# Antibody variants against the PksJ carrier domain

An antibody facing the carrier domain of Bacillus subtilis polyketide synthase PksJ meets a largely helical surface where aromatic and aliphatic side chains lie beside carboxylates and amides. Covering the nonpolar groups also takes water from their polar neighbours, which then need other partners.

Target sequence: TSPKNIQDTVFTIWQEVLKTSDIEWDDGFFDVGGDSLLAVTVADRIKHELSCEFSVTDLFEYSTIKNISQYITEQR

Starting Fv: VH: QVQLQQSGPRLVRPSQTLSLTCAISGDSVSSSNIFWSWIRQSPSRGLEWLGRTLFALQWYNDYAVSVKSRITVNPDTSRNQFTLQLNSVTPEDTALYYCARQELLGGKLVFSYWGQGTLVTVSS VL: QSALTQPASVSGSPGQSITISCTGTSSDVRIIRHLSWYQQHPDKAPKVLLYDVSKRPSGVSSRFSGSKSGNTASLTISGLQAEDQADYHCSSPSLKDRRVFGGGTKLTVL

Predicted complex (target, then binder):
């Protein structure tokens, strides 16, 4: 999966879970309406849709779409 | 104001289990978006992060690779504390142990509050 | 052995500026991207000084500034004061561990 495909997938997951398209690539998840309940859902979807190791605690470490995508790319 | 008070033994024999407790006041161990960490410090290795726990609908733990097979971090909501359990210790585990609160500042996790430190010596 | 390398010691005179470096040594990660700095006085726990390379938490003097270039982050202390004598630690997440620390730098104020 290419880096652009990873970014697009993460962006789509955030849009659907946060119910908004008003998200920039460098916005923090917890700054744009994310909370711990939504974090569990987002982490689970990332893990399964991108077939990667990703947990709730990763979302806290790599809390932007940009950083999440870089993290996933680098572990592959 | 958040305060972290550590307790536990200062001498542990090799092969035994090191157990330390960090009592929290001014916050809850189950507070949203807060990690509770253990870090140790020694002259030979400096500061080493060991592990942490987070509550997000359930408990999640992260552990350092070097101790992953021997470590457990346990939250206790009834006593508002969290513990470190490090099994099968050797003299290389001799260190000053800290508990610390990790919170988001500007979207990045930082260690904002630390316990007073507990010097644990592992020797026979 | 740390993935972050710091000089063991630095010194400066009151009123001067000094810089402490922190260089990533891991071949697989540019780990200084979101690096934090901690100040530790003798017999005290560390305290956060800077996060995300250059950002100051509330209550931290503007005398402390941070920057990065290449694979090296730098902490600069301007207008050096006696109270700045302490150990300074850089810290960052890595792909293997949630936090790694540099070996620490002892600052002596002459």
């Amino acid at each position: 999966t290419s880096p652009k495909n990873i970014q697009d997938t993460v962006f789509t997951i955030w849009q659907e879970v946060l119910k908004t398209s008003d998200i920039e690539w460098d916005d923090g998840f917890f700054d744009v309406g994310g909370d711990s309940l939504l974090a569990v859902t987002v982490a689970d979807r990332i893990k399964h849709e991108l077939s990667c190791e990703f947990s709730v605690t990763d979302l806290f470490e790599y809390s932007t779409i940009k950083n999440i995508s870089q993290y996933i790319t680098e572990q592959r | 104001q958040v305060q972290l008070q550590q307790s536990g033994p200062r001498l542990v024999r090799p092969s035994q289990t090191l157990s330390l407790t960090c009592a929290i006041s001014g916050d809850s161990v189950s507070s949203s978006n807060i990690f509770w960490s253990w870090i140790r410090q020694s002259p030979s290795r400096g500061l080493e992060w060991l592990g942490r726990t987070l509550f997000a609908l359930q408990w999640y733990n992260d552990y350092a690779v070097s101790v992953k097979s021997r470590i457990t971090v346990n939250p206790d909501t009834s006593r508002n504390q969290f513990t470190l359990q490090l099994n099968s210790v050797t003299p290389e585990d001799t260190a000053l142990y800290y508990c610390a609160r990790q919170e988001l500042l500007g979207g990045k996790l930082v260690f904002s509050y630390w316990g007073q430190g507990t010097l644990v010596t592992v020797s026979s | 052995q740390s993935a972050l390398t710091q000089p063991a010691s630095v010194s400066g005179s009151p009123g001067q500026s000094i810089t402490i470096s922190c260089t990533g040594t891991s071949s697989d990660v540019r780990i200084i991207r979101h690096l934090s700095w901690y100040q530790q006085h003798p017999d005290k726990a560390p305290k956060v000084l800077l996060y995300d390379v250059s950002k100051r938490p509330s209550g931290v003097s503007s005398r402390f500034s941070g920057s990065k270039s290449g694979n090296t982050a730098s902490l600069t202390i301007s207008g050096l004061q006696a109270e700045d004598q302490a150990d300074y630690h850089c810290s960052s997440p890595s792909l293997k561990d949630r936090r790694v620390f540099g070996g620490g730098t002892k600052l002596t104020v002459l």

All structures and effects on binding here are computed, not measured, and reflect how a predictive model judges the interface. Numbering is sequential along each chain; H: and L: mark the heavy and light chains, and unprefixed residues belong to the target. Each mutant is compared with the parent sequence, the best design up to that point.

Initially, the heavy chain covers F30, L37, V40, V56 and F60, while the light chain faces N67, Q70, Y71 and E74. H:R52 and L:R99 form salt bridges with E61.

## 1. CDR-H1, H3 and L3

H:F35L, H:G107N and L:R98G together are predicted to improve binding. Leucine keeps the phenylalanine's contacts with T57 and F60 using less bulk. H:N107 retains the backbone hydrogen bond to S63 and now also rests against that residue. L:G98 gives up a D58 salt bridge and a T57 hydrogen bond, suggesting that these are dispensable here. No single mutation can take the credit, and all three carry forward.

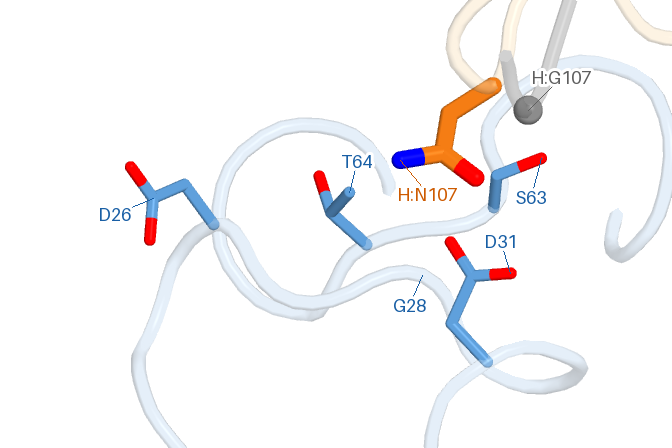
H:G107N near S63 and T64, with the old side chain gray, the new one orange and target residues blue. These views use one predicted model apiece and draw its polar contacts as dashes; a bond that most other predictions lack is treated as absent in the text.

## 2. CDR-H3 and L3

Combining H:L109K, L:P93H and L:L95K is expected to hurt badly. In the parent sequence, H:L109 lies against F60 and E61, L:P93 against Y62, and L:L95 against Y71 and E74. The mutant cannot be placed reliably and is dropped. Burying charged lysines beside these aromatics may be too costly.

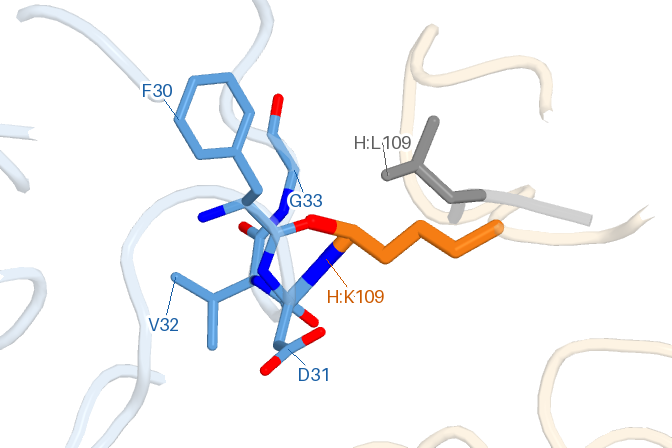
H:L109K with F30, D31 and V32, the old binder overlaid on the new pose.

## 3. CDR-H2, H3 and L3

The H:R52H, H:N107Y, L:L95N mutant greatly underperforms in silico and is set aside. Its binding geometry is uncertain. Histidine, shorter and mostly neutral, probably cannot replace arginine's salt bridge to E61. Tyrosine may also crowd S63, and asparagine offers Y71 less nonpolar surface than leucine does.

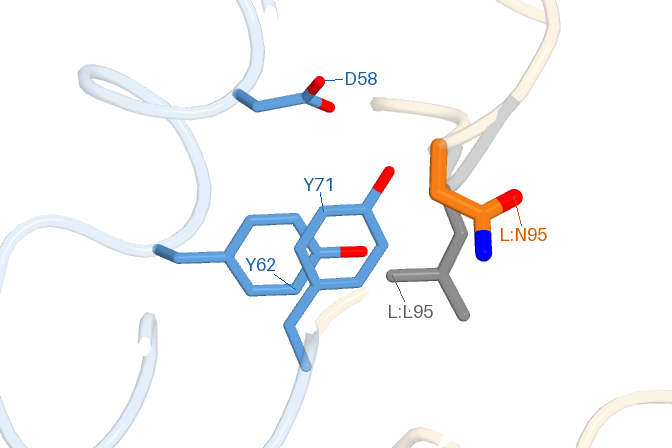
L:L95N with D58, Y62 and Y71, the old binder overlaid on the new pose.

## 4. CDR-H2 and H3

H:L54F, H:L57V and H:Q102N are predicted to impair binding severely. Beforehand, H:L54 fits among V56, T57 and F60, H:L57 meets L37 and V40, and H:Q102 only grazes E61. A rigid ring may not fit at H:54, but no dependable complex emerges to show this. The parent sequence stands.

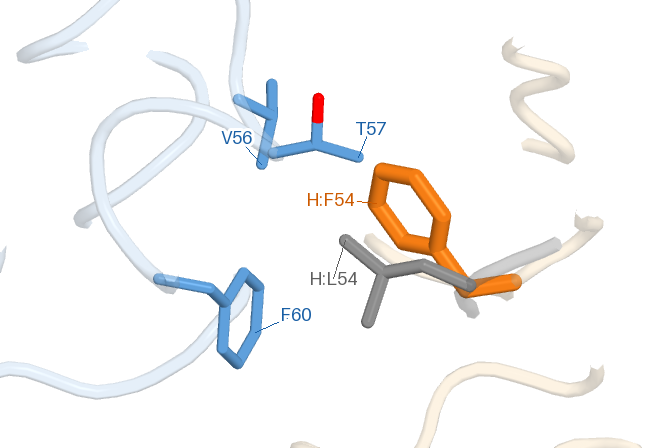
H:L54F beside V56, T57 and F60.

## 5. CDR-H2, H3 and L1

With H:L54M, H:L109W and L:R33Y, the design underperforms in silico by a wide margin and is discarded. Two leucines bordering F60 change shape, and the arginine that bonds to Q70 and pairs with E74 is removed. Crowding by tryptophan and loss of charge are plausible causes, though the mutant's placement is unresolved.

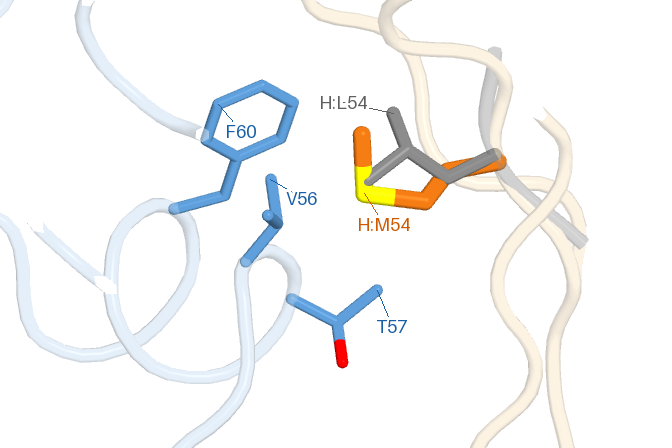
H:L54M beside V56, T57 and F60.

## 6. CDR-H2, H3 and L2

H:L57V, H:L104H and L:K55R are expected to help. H:L104 has only nonpolar contacts, with F30 and F60; histidine leaves F30 but stays against F60 and hydrogen-bonds to its backbone. That added bond may explain the gain, although it is not tested alone. H:V57 still reaches L37 and V40, and neither residue at L:55 makes lasting contact. All three enter the parent sequence.

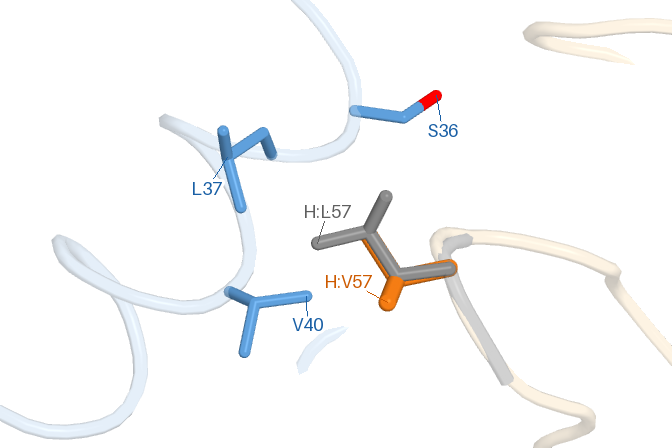
H:L57V beside S36, L37 and V40.

## 7. CDR-L1 and L3

L:R33D, L:H34F and L:L95G leave predicted binding about the same. Aspartate loses the arginine's hold on Q70. Phenylalanine stays against Y62 and N67 without histidine's hydrogen bonds, and glycine largely vacates Y71 and E74. New heavy-chain contacts, including a hydrogen bond from H:N33 to S36, may compensate. The mutant is not kept.

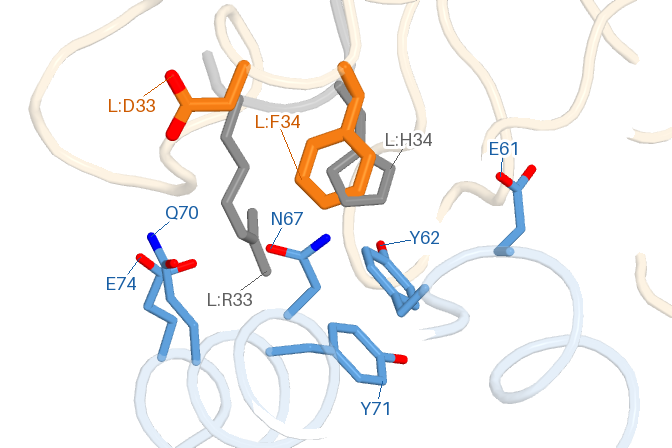
L:H34F and L:R33D with Y62, N67, Q70 and E74.

## 8. CDR-H1, H3 and L3

The H:S32A, H:N107T, L:G98A mutant roughly matches the parent sequence in silico and does not replace it. Threonine loses the hydrogen bond to the D26 backbone but preserves the S63 bond and T64 contact. Both alanines fall at positions that scarcely reach the target, consistent with the neutral result.

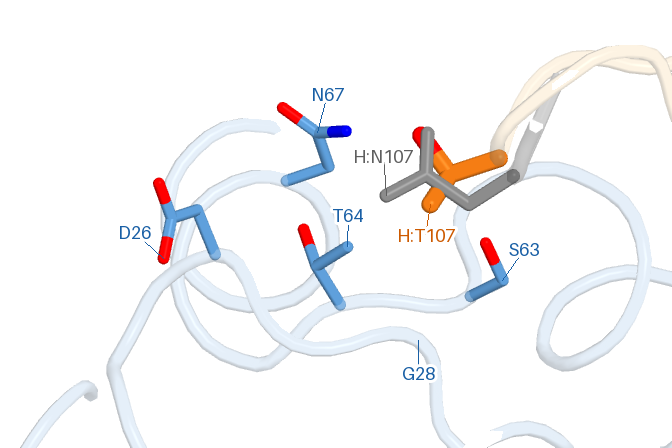
H:N107T near D26, S63 and T64.

## 9. CDR-H1 and L3

Together, H:N33I, H:L35N and L:S94W are expected to hurt substantially. In the parent sequence, H:N33 touches F30 and F60, H:L35 adjoins F60, and L:S94 skims Y62 and Y71. No trustworthy arrangement is predicted afterwards. An amide at H:35 may suit F60 poorly, or tryptophan may lack room. None is retained.

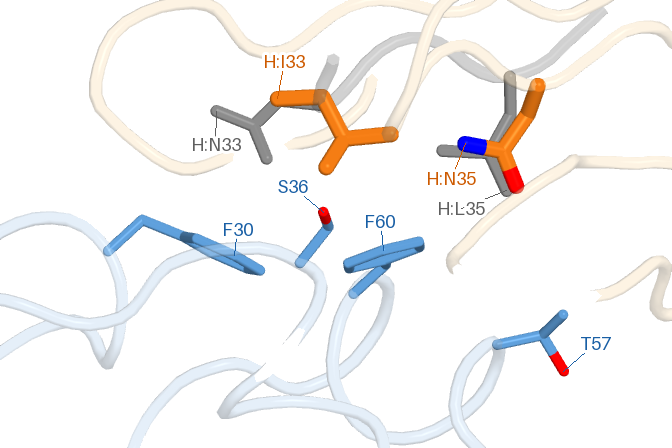
H:N33I and H:L35N with F30, S36, T57 and F60.

## 10. CDR-H2, H3 and L1

H:Y60L, H:N107S and L:H34L are predicted to make little difference. H:L60 keeps V56 but falls short of V40, while L:L34 covers Y62 and N67 without hydrogen bonding. Serine trades the D26 backbone bond for one to D31, and H:K108 gains a salt bridge to D26. Gains and losses appear to cancel, and the parent sequence stays.

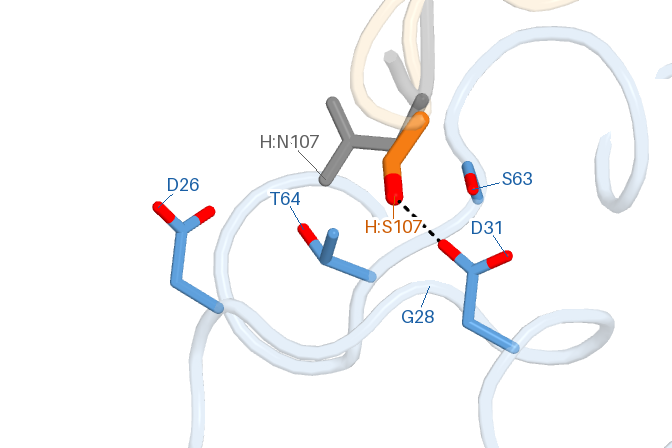
H:N107S near D26, D31 and S63.

## 11. CDR-H3 and L1

With H:N107T, L:I31R and L:R33D, the mutant slightly outperforms the parent sequence in silico. Where isoleucine simply touches E74, L:R31 forms a salt bridge and also lies along Q70. This may just outweigh the losses: L:D33 makes no steady contact, and H:T107 keeps T64 without the bonds to D26 and S63. All three carry forward.

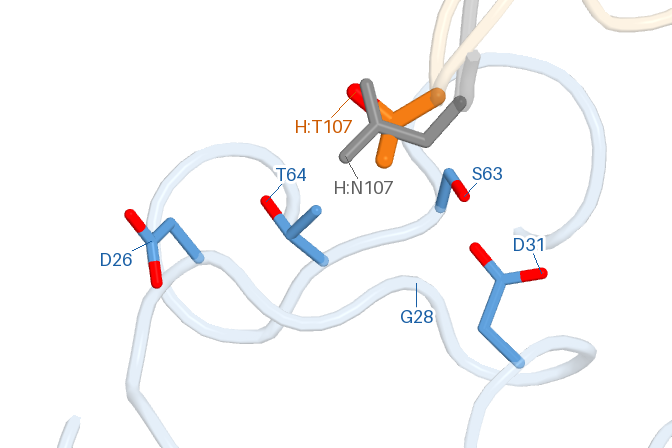
H:N107T near D26, S63 and T64.

## 12. CDR-H1, H3 and L1

H:N33K, H:T107G and L:R31A are predicted to impair binding. Lysine keeps F30 but loses F60, glycine exchanges the T64 contact for a backbone bond to S63, and alanine reaches Q70 but not E74. L:R30 also loses its bond to the E74 backbone. Thinner coverage of F60, T64 and E74 may be responsible, and the mutant is dropped.

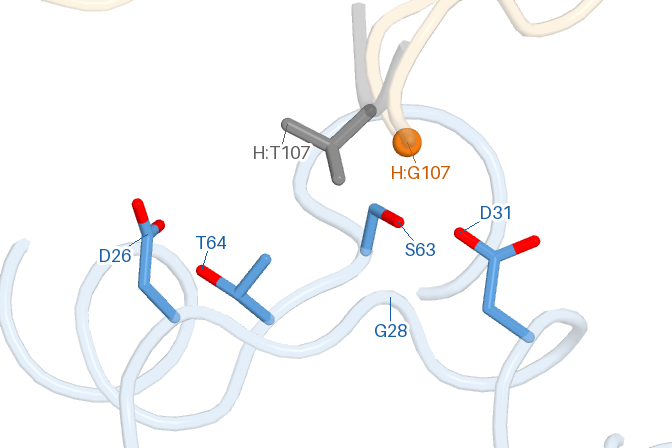
H:T107G near S63 and T64.

## 13. CDR-H2

The H:L54R, H:V57L, H:Y60L mutant underperforms sharply in silico and is discarded. These positions leave the patch formed by L37, V40, V56 and F60 as the antibody adopts a different pose. H:R54 now meets F11 and hydrogen-bonds to T12 and Q15, while H:L60 touches T12 and E16. Both leucines are tolerated in earlier variants, so placing a charge against the nonpolar patch is the likeliest cause.

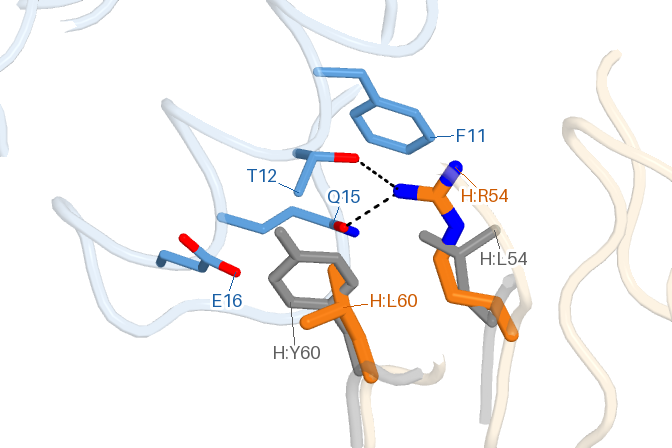
H:L54R and H:Y60L with F11, T12, Q15 and E16, the old binder overlaid on the new pose.

## 14. CDR-H2, H3 and L1

H:Y60V, H:L109I and L:R31L are expected to hurt. H:V60 holds V56, but both it and H:V57 lose V40. L:L31 contacts Y62, N67 and Q70 at the expense of the E74 salt bridge, while H:I109 preserves the F60 and E61 contacts. The combined losses at V40 and E74 may explain the decline. The parent sequence is retained.

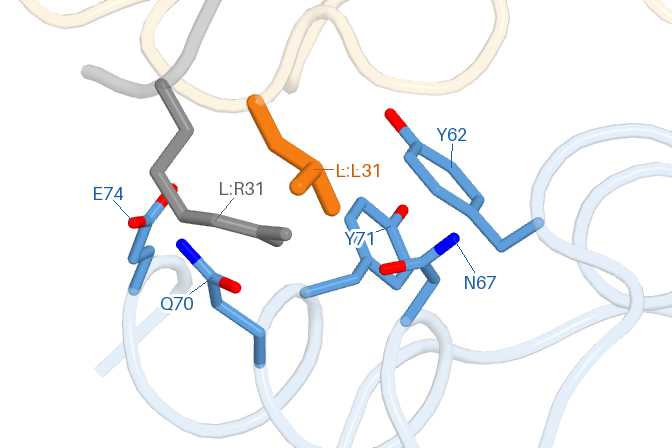
L:R31L with Y62, N67, Q70 and E74.

## 15. CDR-H1, L1 and L2

H:N33R, L:R31N and L:R55K are about neutral in silico. H:R33 loses F60 but adds a hydrogen bond to the F30 backbone, L:N31 replaces the E74 salt bridge with a hydrogen bond to Q70, and L:55 still has no lasting contact. The new bonds may offset the losses, suggesting that this salt bridge is replaceable. The mutations are not adopted.

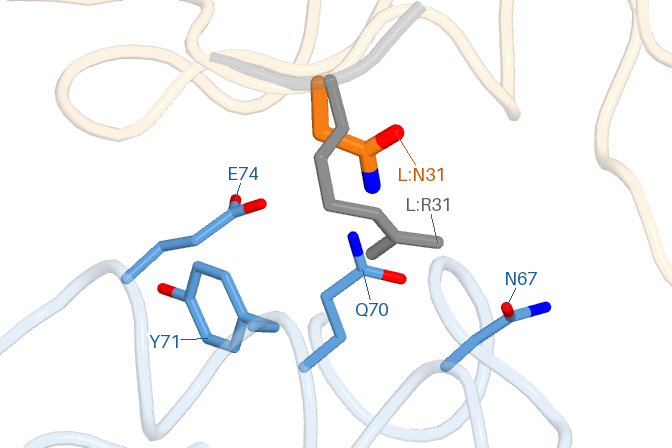
L:R31N with N67, Q70 and E74.

## The top-ranked design

Mutant 11 ranks best overall and far outperforms the start in silico, with a confidently predicted interface. Relative to the start, it carries H:F35L, H:L57V, H:L104H, H:G107T, L:I31R, L:R33D, L:K55R and L:R98G.

Final Fv: VH: QVQLQQSGPRLVRPSQTLSLTCAISGDSVSSSNILWSWIRQSPSRGLEWLGRTLFAVQWYNDYAVSVKSRITVNPDTSRNQFTLQLNSVTPEDTALYYCARQEHLGTKLVFSYWGQGTLVTVSS VL: QSALTQPASVSGSPGQSITISCTGTSSDVRRIDHLSWYQQHPDKAPKVLLYDVSRRPSGVSSRFSGSKSGNTASLTISGLQAEDQADYHCSSPSLKDGRVFGGGTKLTVL

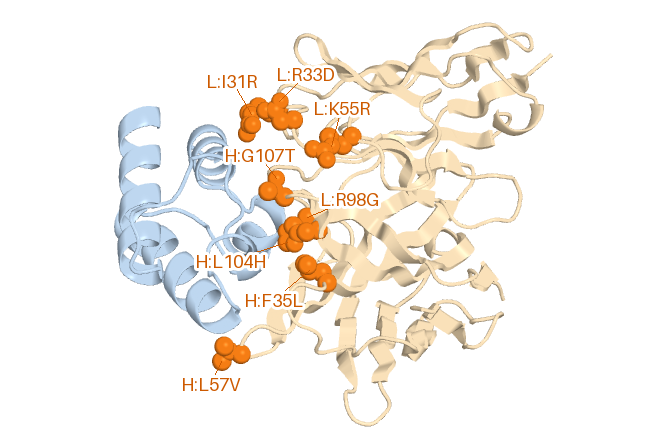
The final complex, with the target pale blue, the binder pale orange and side chains that differ from the start as orange spheres.

## What this target wants from a binder

The predictions favor surrounding F60 with medium-sized nonpolar side chains: leucines at H:35, H:54 and H:109, joined by H:H104, which also bonds to its backbone. H:V57 and H:Y60 extend the cover over L37, V40 and V56. Every design carried forward pairs E61 with H:R52 and L:R99.

The edges appear more forgiving. At L:31, the predictions lean toward a polar partner for E74 or Q70, such as arginine or asparagine. H:107 accommodates asparagine, serine or threonine, and L:34 can cover Y62 and N67 with histidine, phenylalanine or leucine.

The predictions disfavor combinations that put charge or large rings at H:54 or H:109, make H:35 polar, or remove H:R52. Because every mutant changes three positions, these single-position preferences remain inferences.